User: Which surface of chorismate mutase from Corynebacterium durum does this 76-residue minibinder cover?

Target: HSLESERMSDGNKDQLSSIRKEIDQIDCRLVEILKERQDLVNRASSLKKNEHAVRDSSRVEEVIKRVRGLAEKIGMSPEIVEKVYRPMIDAYIEYEMGEYRSSHTDREVVSDDETGSES

Starting binder: SPTFEALREEAEYRIREVREEARETGSVQARKVARRGERILAAALASGDPEVVEAASREVIEEVDVYFDLADINAQ

A model of the two together, with the target as the first chain:
Amino acid sequence: HSLESERMSDGNKDQLSSIRKEIDQIDCRLVEILKERQDLVNRASSLKKNEHAVRDSSRVEEVIKRVRGLAEKIGMSPEIVEKVYRPMIDAYIEYEMGEYRSSHTDREVVSDDETGSES
Amino acid sequence: SPTFEALREEAEYRIREVREEARETGSVQARKVARRGERILAAALASGDPEVVEAASREVIEEVDVYFDLADINAQ
Repeated sequence: HSLESERMSDGNKDQLSSIRKEIDQIDCRLVEILKERQDLVNRASSLKKNEHAVRDSSRVEEVIKRVRGLAEKIGMSPEIVEKVYRPMIDAYIEYEMGEYRSSHTDREVVSDDETGSES
Repeated sequence: SPTFEALREEAEYRIREVREEARETGSVQARKVARRGERILAAALASGDPEVVEAASREVIEEVDVYFDLADINAQ
């Protein structure tokens, strides 16, 4: 009789629906945390406008090592954490580069660049 | 002018730095900054105008320096 098969399929759909609801709740918290991070990056970027940093090409790798270590401590896959953190950092940099270019290009256009570049 | 030649060399060095960063970290943004800097310098060199080369070199240097500032901020 196929009724039991359909009921078991409906039970699995209910369990999956409940799990998706829990994931949605976690996603809300994640976006809030990402917003807090964005605000701190924006604030720090504003403070650095007066002077460019000395190069240290290993700092991103130090952060990755740290978050992988944290993942191991709590039983999370370090590979997942690394795969999330690298593009996350890149996305914050991309956003701020876009803000810089928009602000800086407006000033340069007002002061000098299109007319100077034809010479 | 020795000034525009020095700035061009400095811009080329900055491009190499950010290309190395892209290779070491896998950063897409670092690679885009490097490619943009290369395009800006190539166009300036094709013009044959030292003032154009100088302006392009200053733009490349600034773009790379901004990238590294932001990378530092995000890496804390």

Reply: It covers a mostly helical surface, where the target's nonpolar Val41, Val60, Ile93 and Met97 lie among charged residues such as Arg37, Lys48, Arg55 and Asp90. Binder helix 3 supplies most contacts. All structures and outcomes here come from computation, not from an assay. Each trial is compared with the template, the best design so far.

User: In helix 3, Leu70 touches target Ile93, Glu96 and Met97; just beyond, Ala75 meets target Arg59, Val60 and Val63. Is it correct that L70G with A75V outperforms the template?

Reply: No, it is predicted to underperform badly. The binder cannot be placed reliably, so its contacts are unknown. Glycine probably removes packing and loosens the helix, but either change could be responsible.

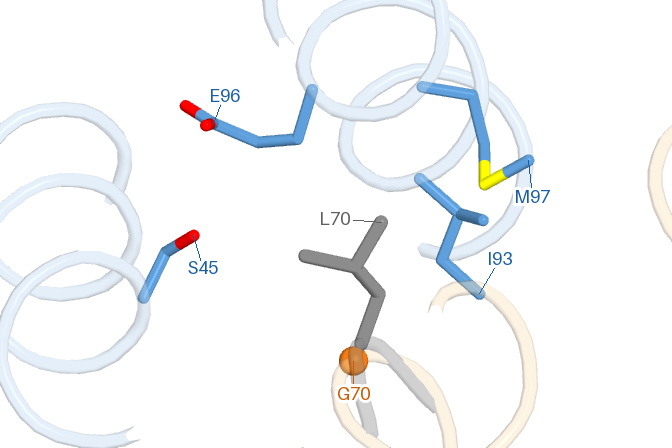
L70G overlaid on the template's pose near target Ile93, Glu96 and Met97, with the old side chain gray, the new orange and target residues blue. Only one of the repeated predictions is pictured each time, with dashes for its possible hydrogen bonds; the discussion ignores those that don't recur across predictions.

User: L70K alone replaces that same leucine. Is the effect on affinity positive, negative or null?

Reply: Negative, in the prediction. Lysine hydrogen-bonds to target Ser45 and still touches Glu96, but leaves Ile93 and Met97. That nonpolar patch seems to suit leucine better.

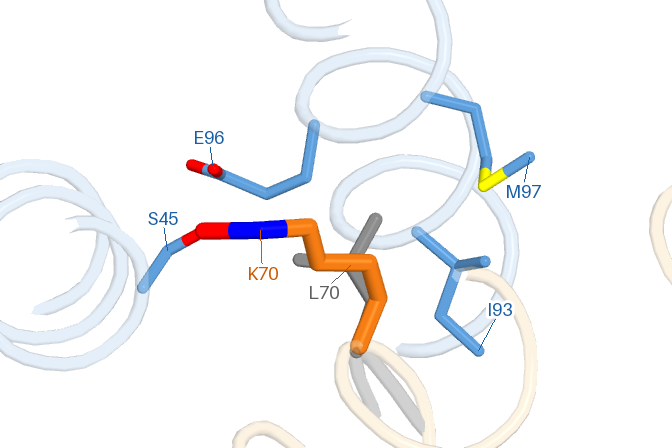
L70K with target Ser45, Ile93, Glu96 and Met97.

User: Lys32 in helix 2 grazes target Glu94; Asn74 in helix 3 hydrogen-bonds to target Arg37 and touches Val41 and Ile89. Evaluate K32L with N74D: better, worse or equivalent?

Reply: A worse predicted binder. Leu32 finds no lasting partner, while Asp74 forms a salt bridge with target Arg37 but leaves Val41. A charge may be costly beside nonpolar residues, though the changes aren't separated.

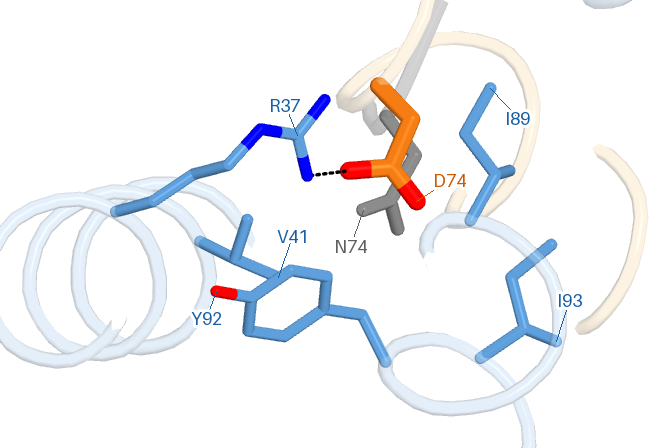
N74D with target Arg37, Val41 and Ile89.

User: In helix 3, Asp65 touches target His52 and pairs with Arg55, while Ala71 hardly reaches target Val60 and Ile93. Claim: D65Q with A71L binds better. Agree or disagree?

Reply: Agree, it is predicted to bind better and becomes the template. Gln65 keeps target His52 and hydrogen-bonds to the Ala53 backbone, Leu71 rests against target Val60 and Ile93, and binder Glu21 and Glu24 now pair with target Arg55. Filling a nonpolar gap, rearranging the polar contacts, or both may help.

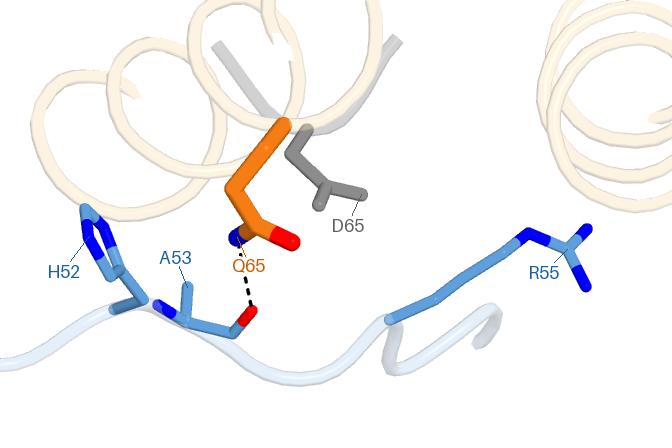
D65Q with target His52, Ala53 and Arg55.

User: E21R replaces a helix 1 glutamate paired with target Arg55. Is it affinity-enhancing, affinity-reducing or neutral?

Reply: Affinity-reducing, as modelled. Arg21 hydrogen-bonds to the backbone of target Ser57, while target Arg55 also loses binder Glu24 and Phe68. The added positive charge probably repels it.

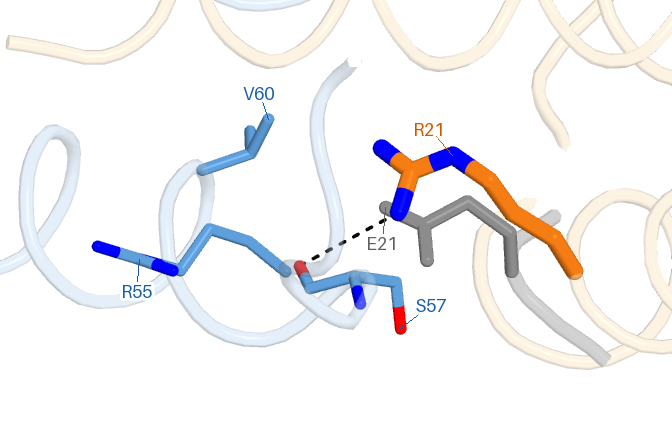
E21R with target Arg55, Ser57 and Val60.

User: Glu21 pairs with target Arg55, Asp72 in helix 3 with target Lys48 and Arg59, and Asn74 bonds to target Arg37. Does combining E21P, D72F and N74R outperform the template?

Reply: No, predicted binding is far worse, with no dependable placement. Proline may distort helix 1, phenylalanine cannot form salt bridges, and arginine would face another positive charge, but their shares are unknown.

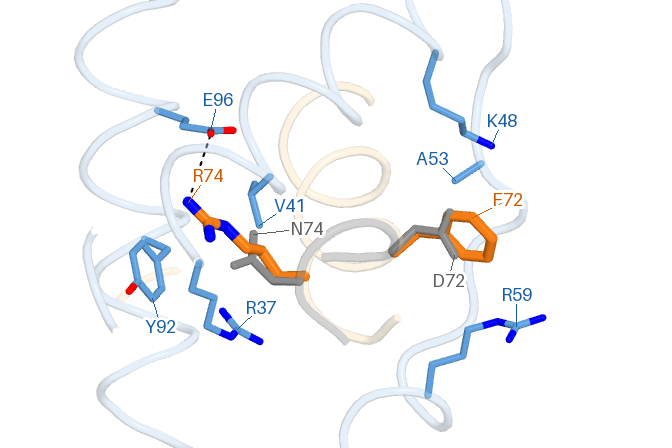
N74R and D72F with target Arg37, Lys48 and Arg59.

User: Loop residue Ser27 hydrogen-bonds to target Asp90, and Arg36 in helix 2 lies against target Arg101. Is the effect of S27Y with R36Y positive, negative or null?

Reply: Essentially null by prediction, so the template stays. Tyr27 contacts target Val60, Arg86, Ile89 and Asp90, while Tyr36 has no consistent partner. Losses may offset the added packing: binder Lys32 gives up its salt bridge to target Glu94, and binder Leu71 leaves target Val60.

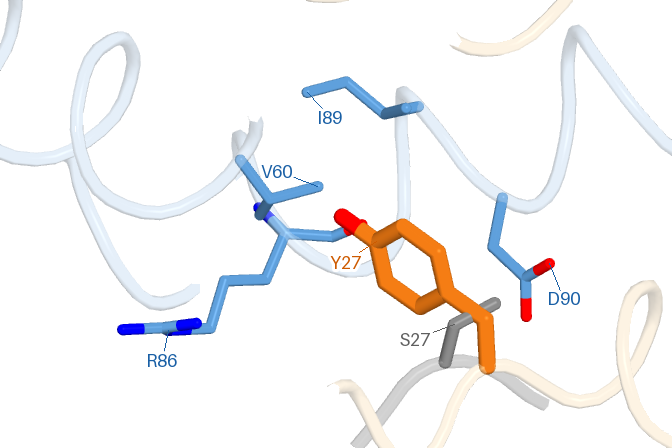
S27Y with target Val60, Arg86, Ile89 and Asp90.

User: Gln29 in helix 2 touches target Asp90, Ile93 and Glu94, with a backbone hydrogen bond to Asp90. Evaluate Q29E: better, worse or equivalent?

Reply: A better predicted binder, and the change is carried forward. Glutamate touches the same residues and brings a like charge near target Glu94, so the contacts don't explain the gain.

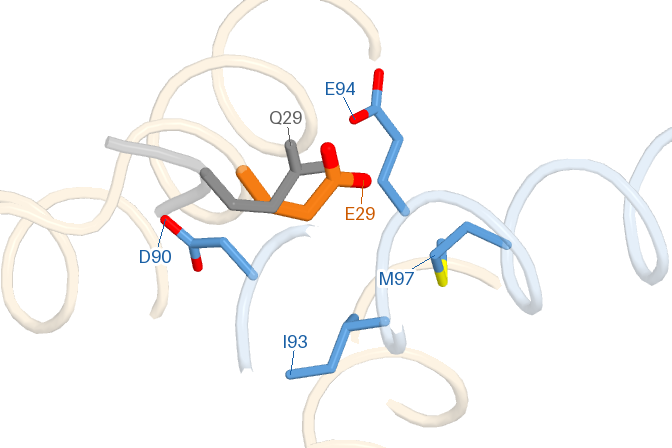
Q29E with target Asp90, Ile93 and Glu94.

User: Phe68 in helix 3 leans on target Arg55, and the backbone of terminal Gln76 bonds to target Arg66. Claim: F68Y with Q76V binds better. Agree?

Reply: Disagree; it is expected to bind worse. Tyr68 keeps the same partner, while Val76 trades its hydrogen bond for contact with target Arg59. That lost bond may matter, though the tyrosine could contribute.

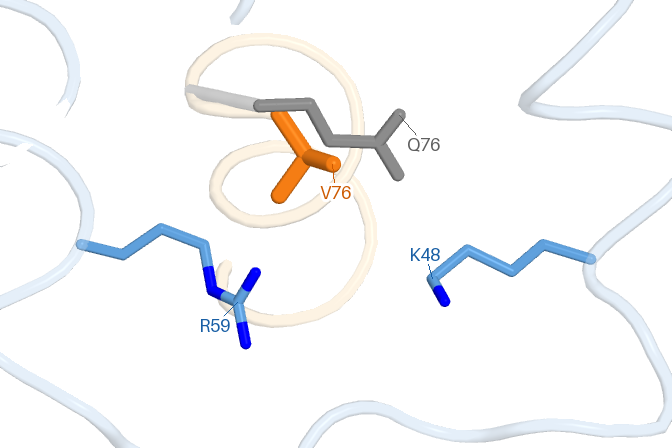
Q76V with target Lys48 and Arg59.

User: A6S in a loop, V18A in helix 1 and S47E in helix 2 replace residues lacking any regular target contact. How would you classify this trial?

Reply: Affinity-enhancing in the prediction, so all three join the template. None engages the target. Elsewhere, binder Thr25 gains a backbone hydrogen bond to target Arg86, and binder Gln65 switches its bond from target Ala53 to His52. An indirect shift in fit is plausible, but no single change can be credited.

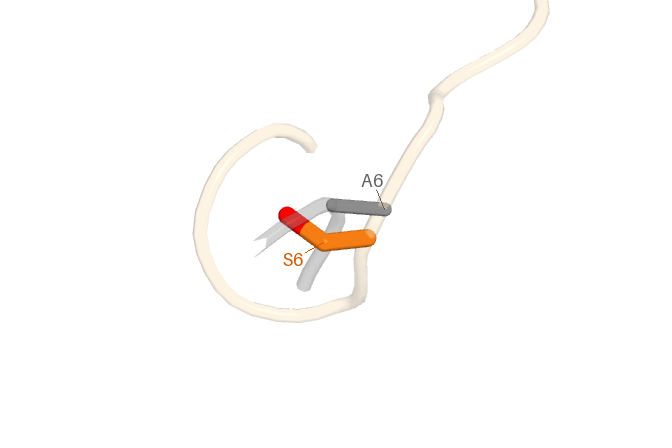
A6S, with no target residue near enough to draw.

User: In helix 3, Val66 touches target Met97 and Tyr100, and Asp69 bonds to target His52 and the Ala53 backbone. Is it correct that V66A with D69E outperforms the template?

Reply: No, it is predicted to fall far short. Ala66 loses target Met97, Glu69 turns to the backbone of target Lys49 and Asn50, and binder Gln65 leaves target His52. Side-chain length may matter at either site.

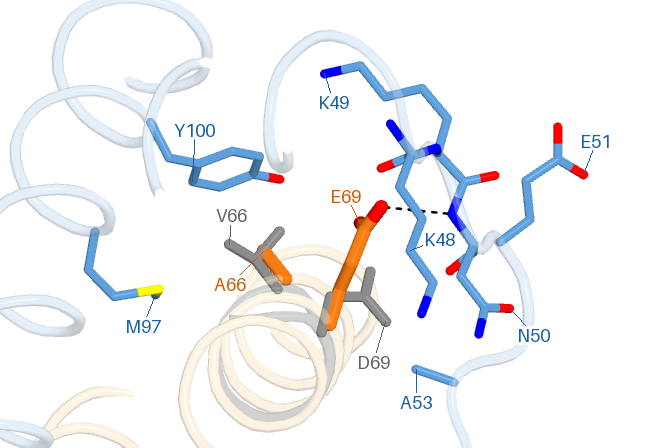
D69E and V66A with target Lys49, Asn50, Ala53, Met97 and Tyr100.

User: E21D shortens a side chain paired with target Arg55. Is the effect positive, negative or null?

Reply: Strongly negative, as computed. Asp21 only skims target Arg55 and Ser57, and the salt bridge disappears. Together with E21R, this suggests the position needs both negative charge and glutamate's reach.

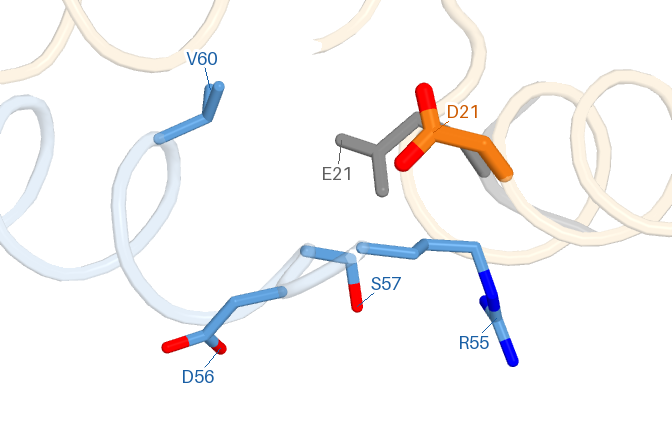
E21D with target Arg55, Asp56 and Ser57.

User: Glu17 in helix 1 touches and hydrogen-bonds to target Arg55, Ile40 in helix 2 grazes target Arg107, and Glu62 in helix 3 meets target Tyr100. Evaluate E17A with I40E and E62H.

Reply: A much worse predicted binder. His62 hydrogen-bonds to target Tyr100, but Ala17 and Glu40 make only faint contacts. Binder Glu21 and Glu24 both lose their salt bridges to target Arg55, a likely cost whichever change causes it.

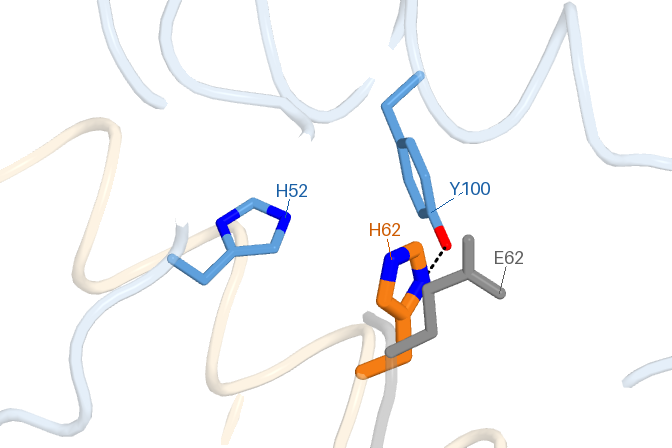
E62H with target His52 and Tyr100.

User: Claim: S27N, replacing the loop serine bonded to target Asp90, binds better. Agree or disagree?

Reply: Disagree; modelled binding is worse. Asparagine keeps that bond, but binder Thr25 and Val28 lose their backbone bonds to target Arg86 and Asp90. Since tyrosine is tolerated alongside R36Y, bonding geometry seems a likelier cause than size.

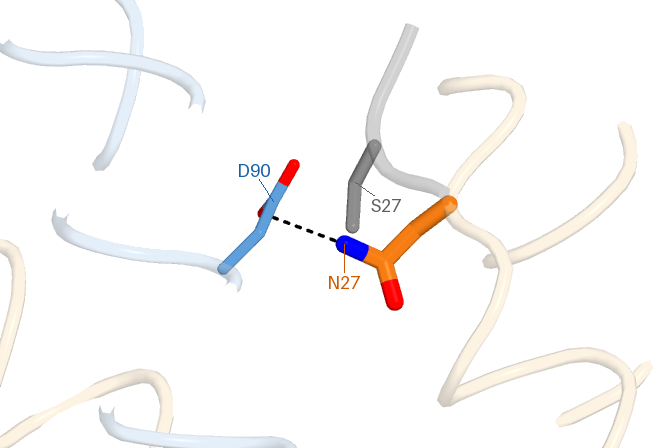
S27N with target Asp90.

User: Glu24 in helix 1 pairs with target Arg55, and Lys32 with target Glu94; Asn74 bonds to target Arg37 and touches Val41 and Ile93. Classify E24D with K32I and N74H.

Reply: Sharply affinity-reducing, by prediction. His74 still bonds to target Arg37 and adds contact with Ile89 and Tyr92, but Asp24 and Ile32 form neither salt bridge. Those losses may outweigh the added packing, though histidine's own effect is unresolved.

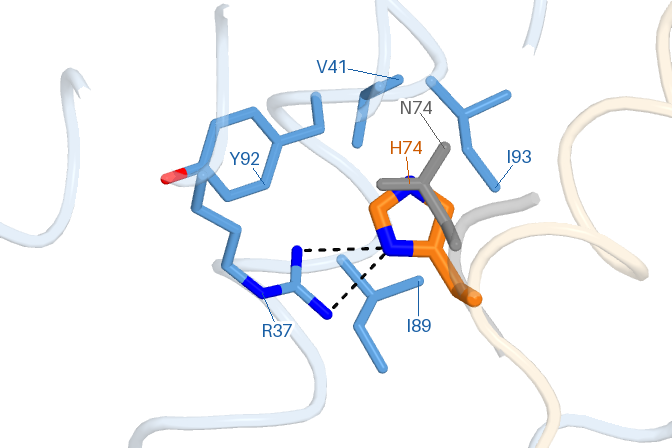
N74H with target Arg37, Val41, Ile89, Tyr92 and Ile93.

User: Val28 in helix 2 bonds through its backbone to target Asp90. Is the effect of V28N positive, negative or null?

Reply: About null in the prediction, and the template keeps valine. The bond persists, presumably because it doesn't rely on the side chain.

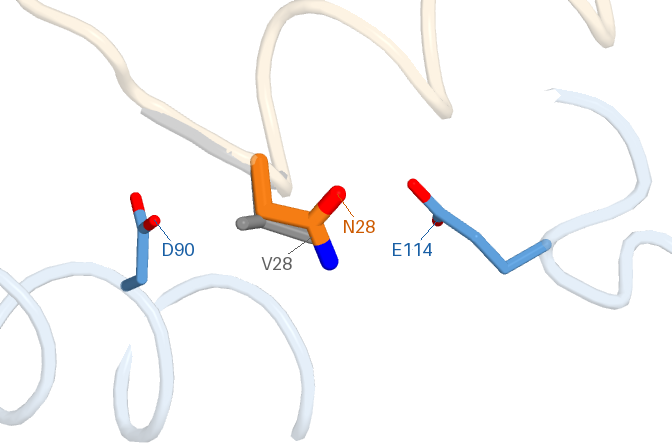
V28N with target Asp90 and Glu114.

User: Thr25 in helix 1 bonds through its backbone to target Arg86, Arg39 in helix 2 brushes target Asp112, and Ala75 touches target Arg59 and Val60. Evaluate T25I with R39M and A75R.

Reply: A far worse binder, as modelled. Ile25 adds contact with target Val60, and Met39 with target Val110. However, Arg75 leaves target Val60, and binder Asp72 loses its salt bridge to target Arg59. A bulky positive residue may disturb that pairing, though it isn't tried alone.

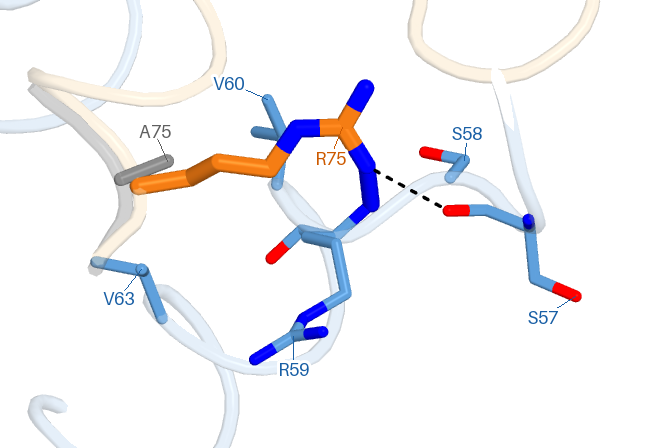
A75R with target Arg59, Val60 and Val63.

User: Glu29 touches target Asp90, Ile93 and Glu94, and binder Glu59 in helix 3 pairs with target Arg107. Does E29H with E59W outperform the template?

Reply: No, its predicted binding is much weaker. His29 exchanges target Asp90 for Met97, and Trp59 lies against target Arg107 without a salt bridge. The aromatic contacts apparently fail to replace the polar ones.

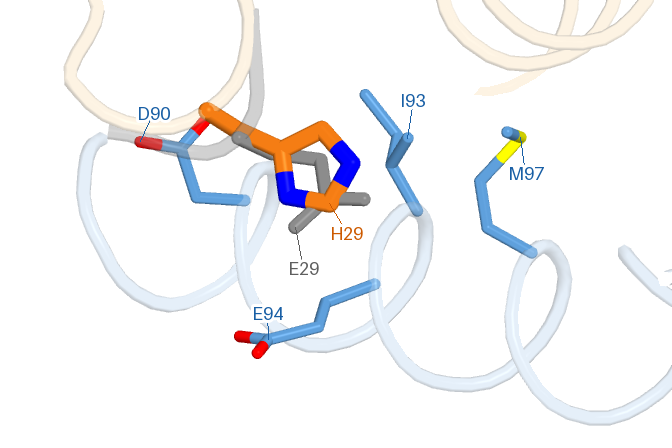
E29H with target Asp90, Ile93, Glu94 and Met97.

User: Leu70 sits against target Ile93, Glu96 and Met97, and Asp72 pairs with target Lys48 and Arg59. Is the effect of L70R with D72R positive, negative or null?

Reply: Strongly negative by prediction, and the binder's position is too uncertain to assign contacts. Arg70 would put charge on a largely nonpolar patch, and Arg72 would face positive residues; either could be damaging.

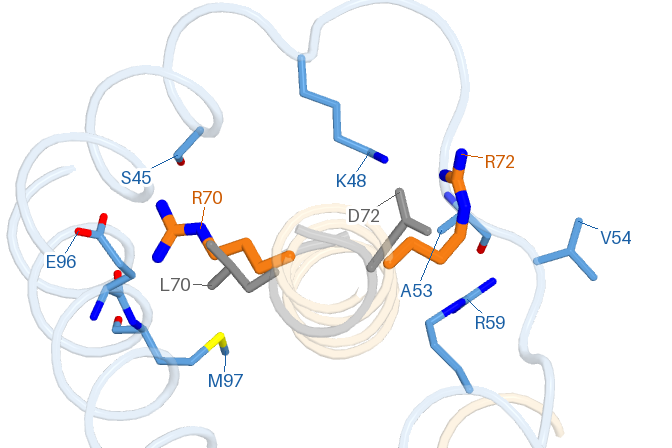
L70R and D72R overlaid on the template's pose near target Lys48, Arg59, Glu96 and Met97.

User: Which design is best overall?

Reply: The template carrying A6S, V18A, Q29E, S47E, D65Q and A71L. It is predicted to bind far better than the start, with a confidently modelled interface.

Final binder: SPTFESLREEAEYRIREAREEARETGSVEARKVARRGERILAAALAEGDPEVVEAASREVIEEVQVYFDLLDINAQ

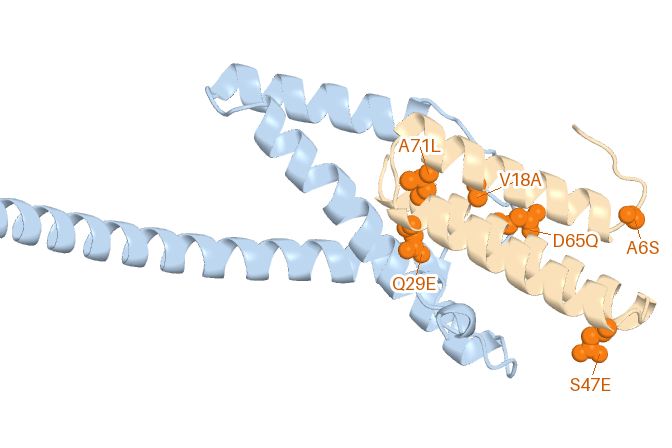
The final complex, with the target pale blue, the binder pale orange and side chains differing from the start as orange spheres.

User: What does this target want from a binder?

Reply: The predictions favor nonpolar side chains along helix 3, with Val66, Leu70 and Leu71 covering target Met97, Ile93 and Val60. Around them, they favor acids that reach positive partners: Glu21 and Glu24 for target Arg55, and Asp72 for target Lys48 and Arg59. Compact polar residues supply hydrogen bonds, Ser27 to target Asp90, Asp69 to target His52 and Asn74 to target Arg37. Glutamate is preferred at binder position 29, for unclear reasons.

They disfavor positive charge at binder positions 21 and 70, a shorter acid at 21 and asparagine at 27. Arginine at 72, 74 or 75 also looks risky, though that evidence comes only from combined changes, as does the support for binder positions other than 21, 27, 29 and 70.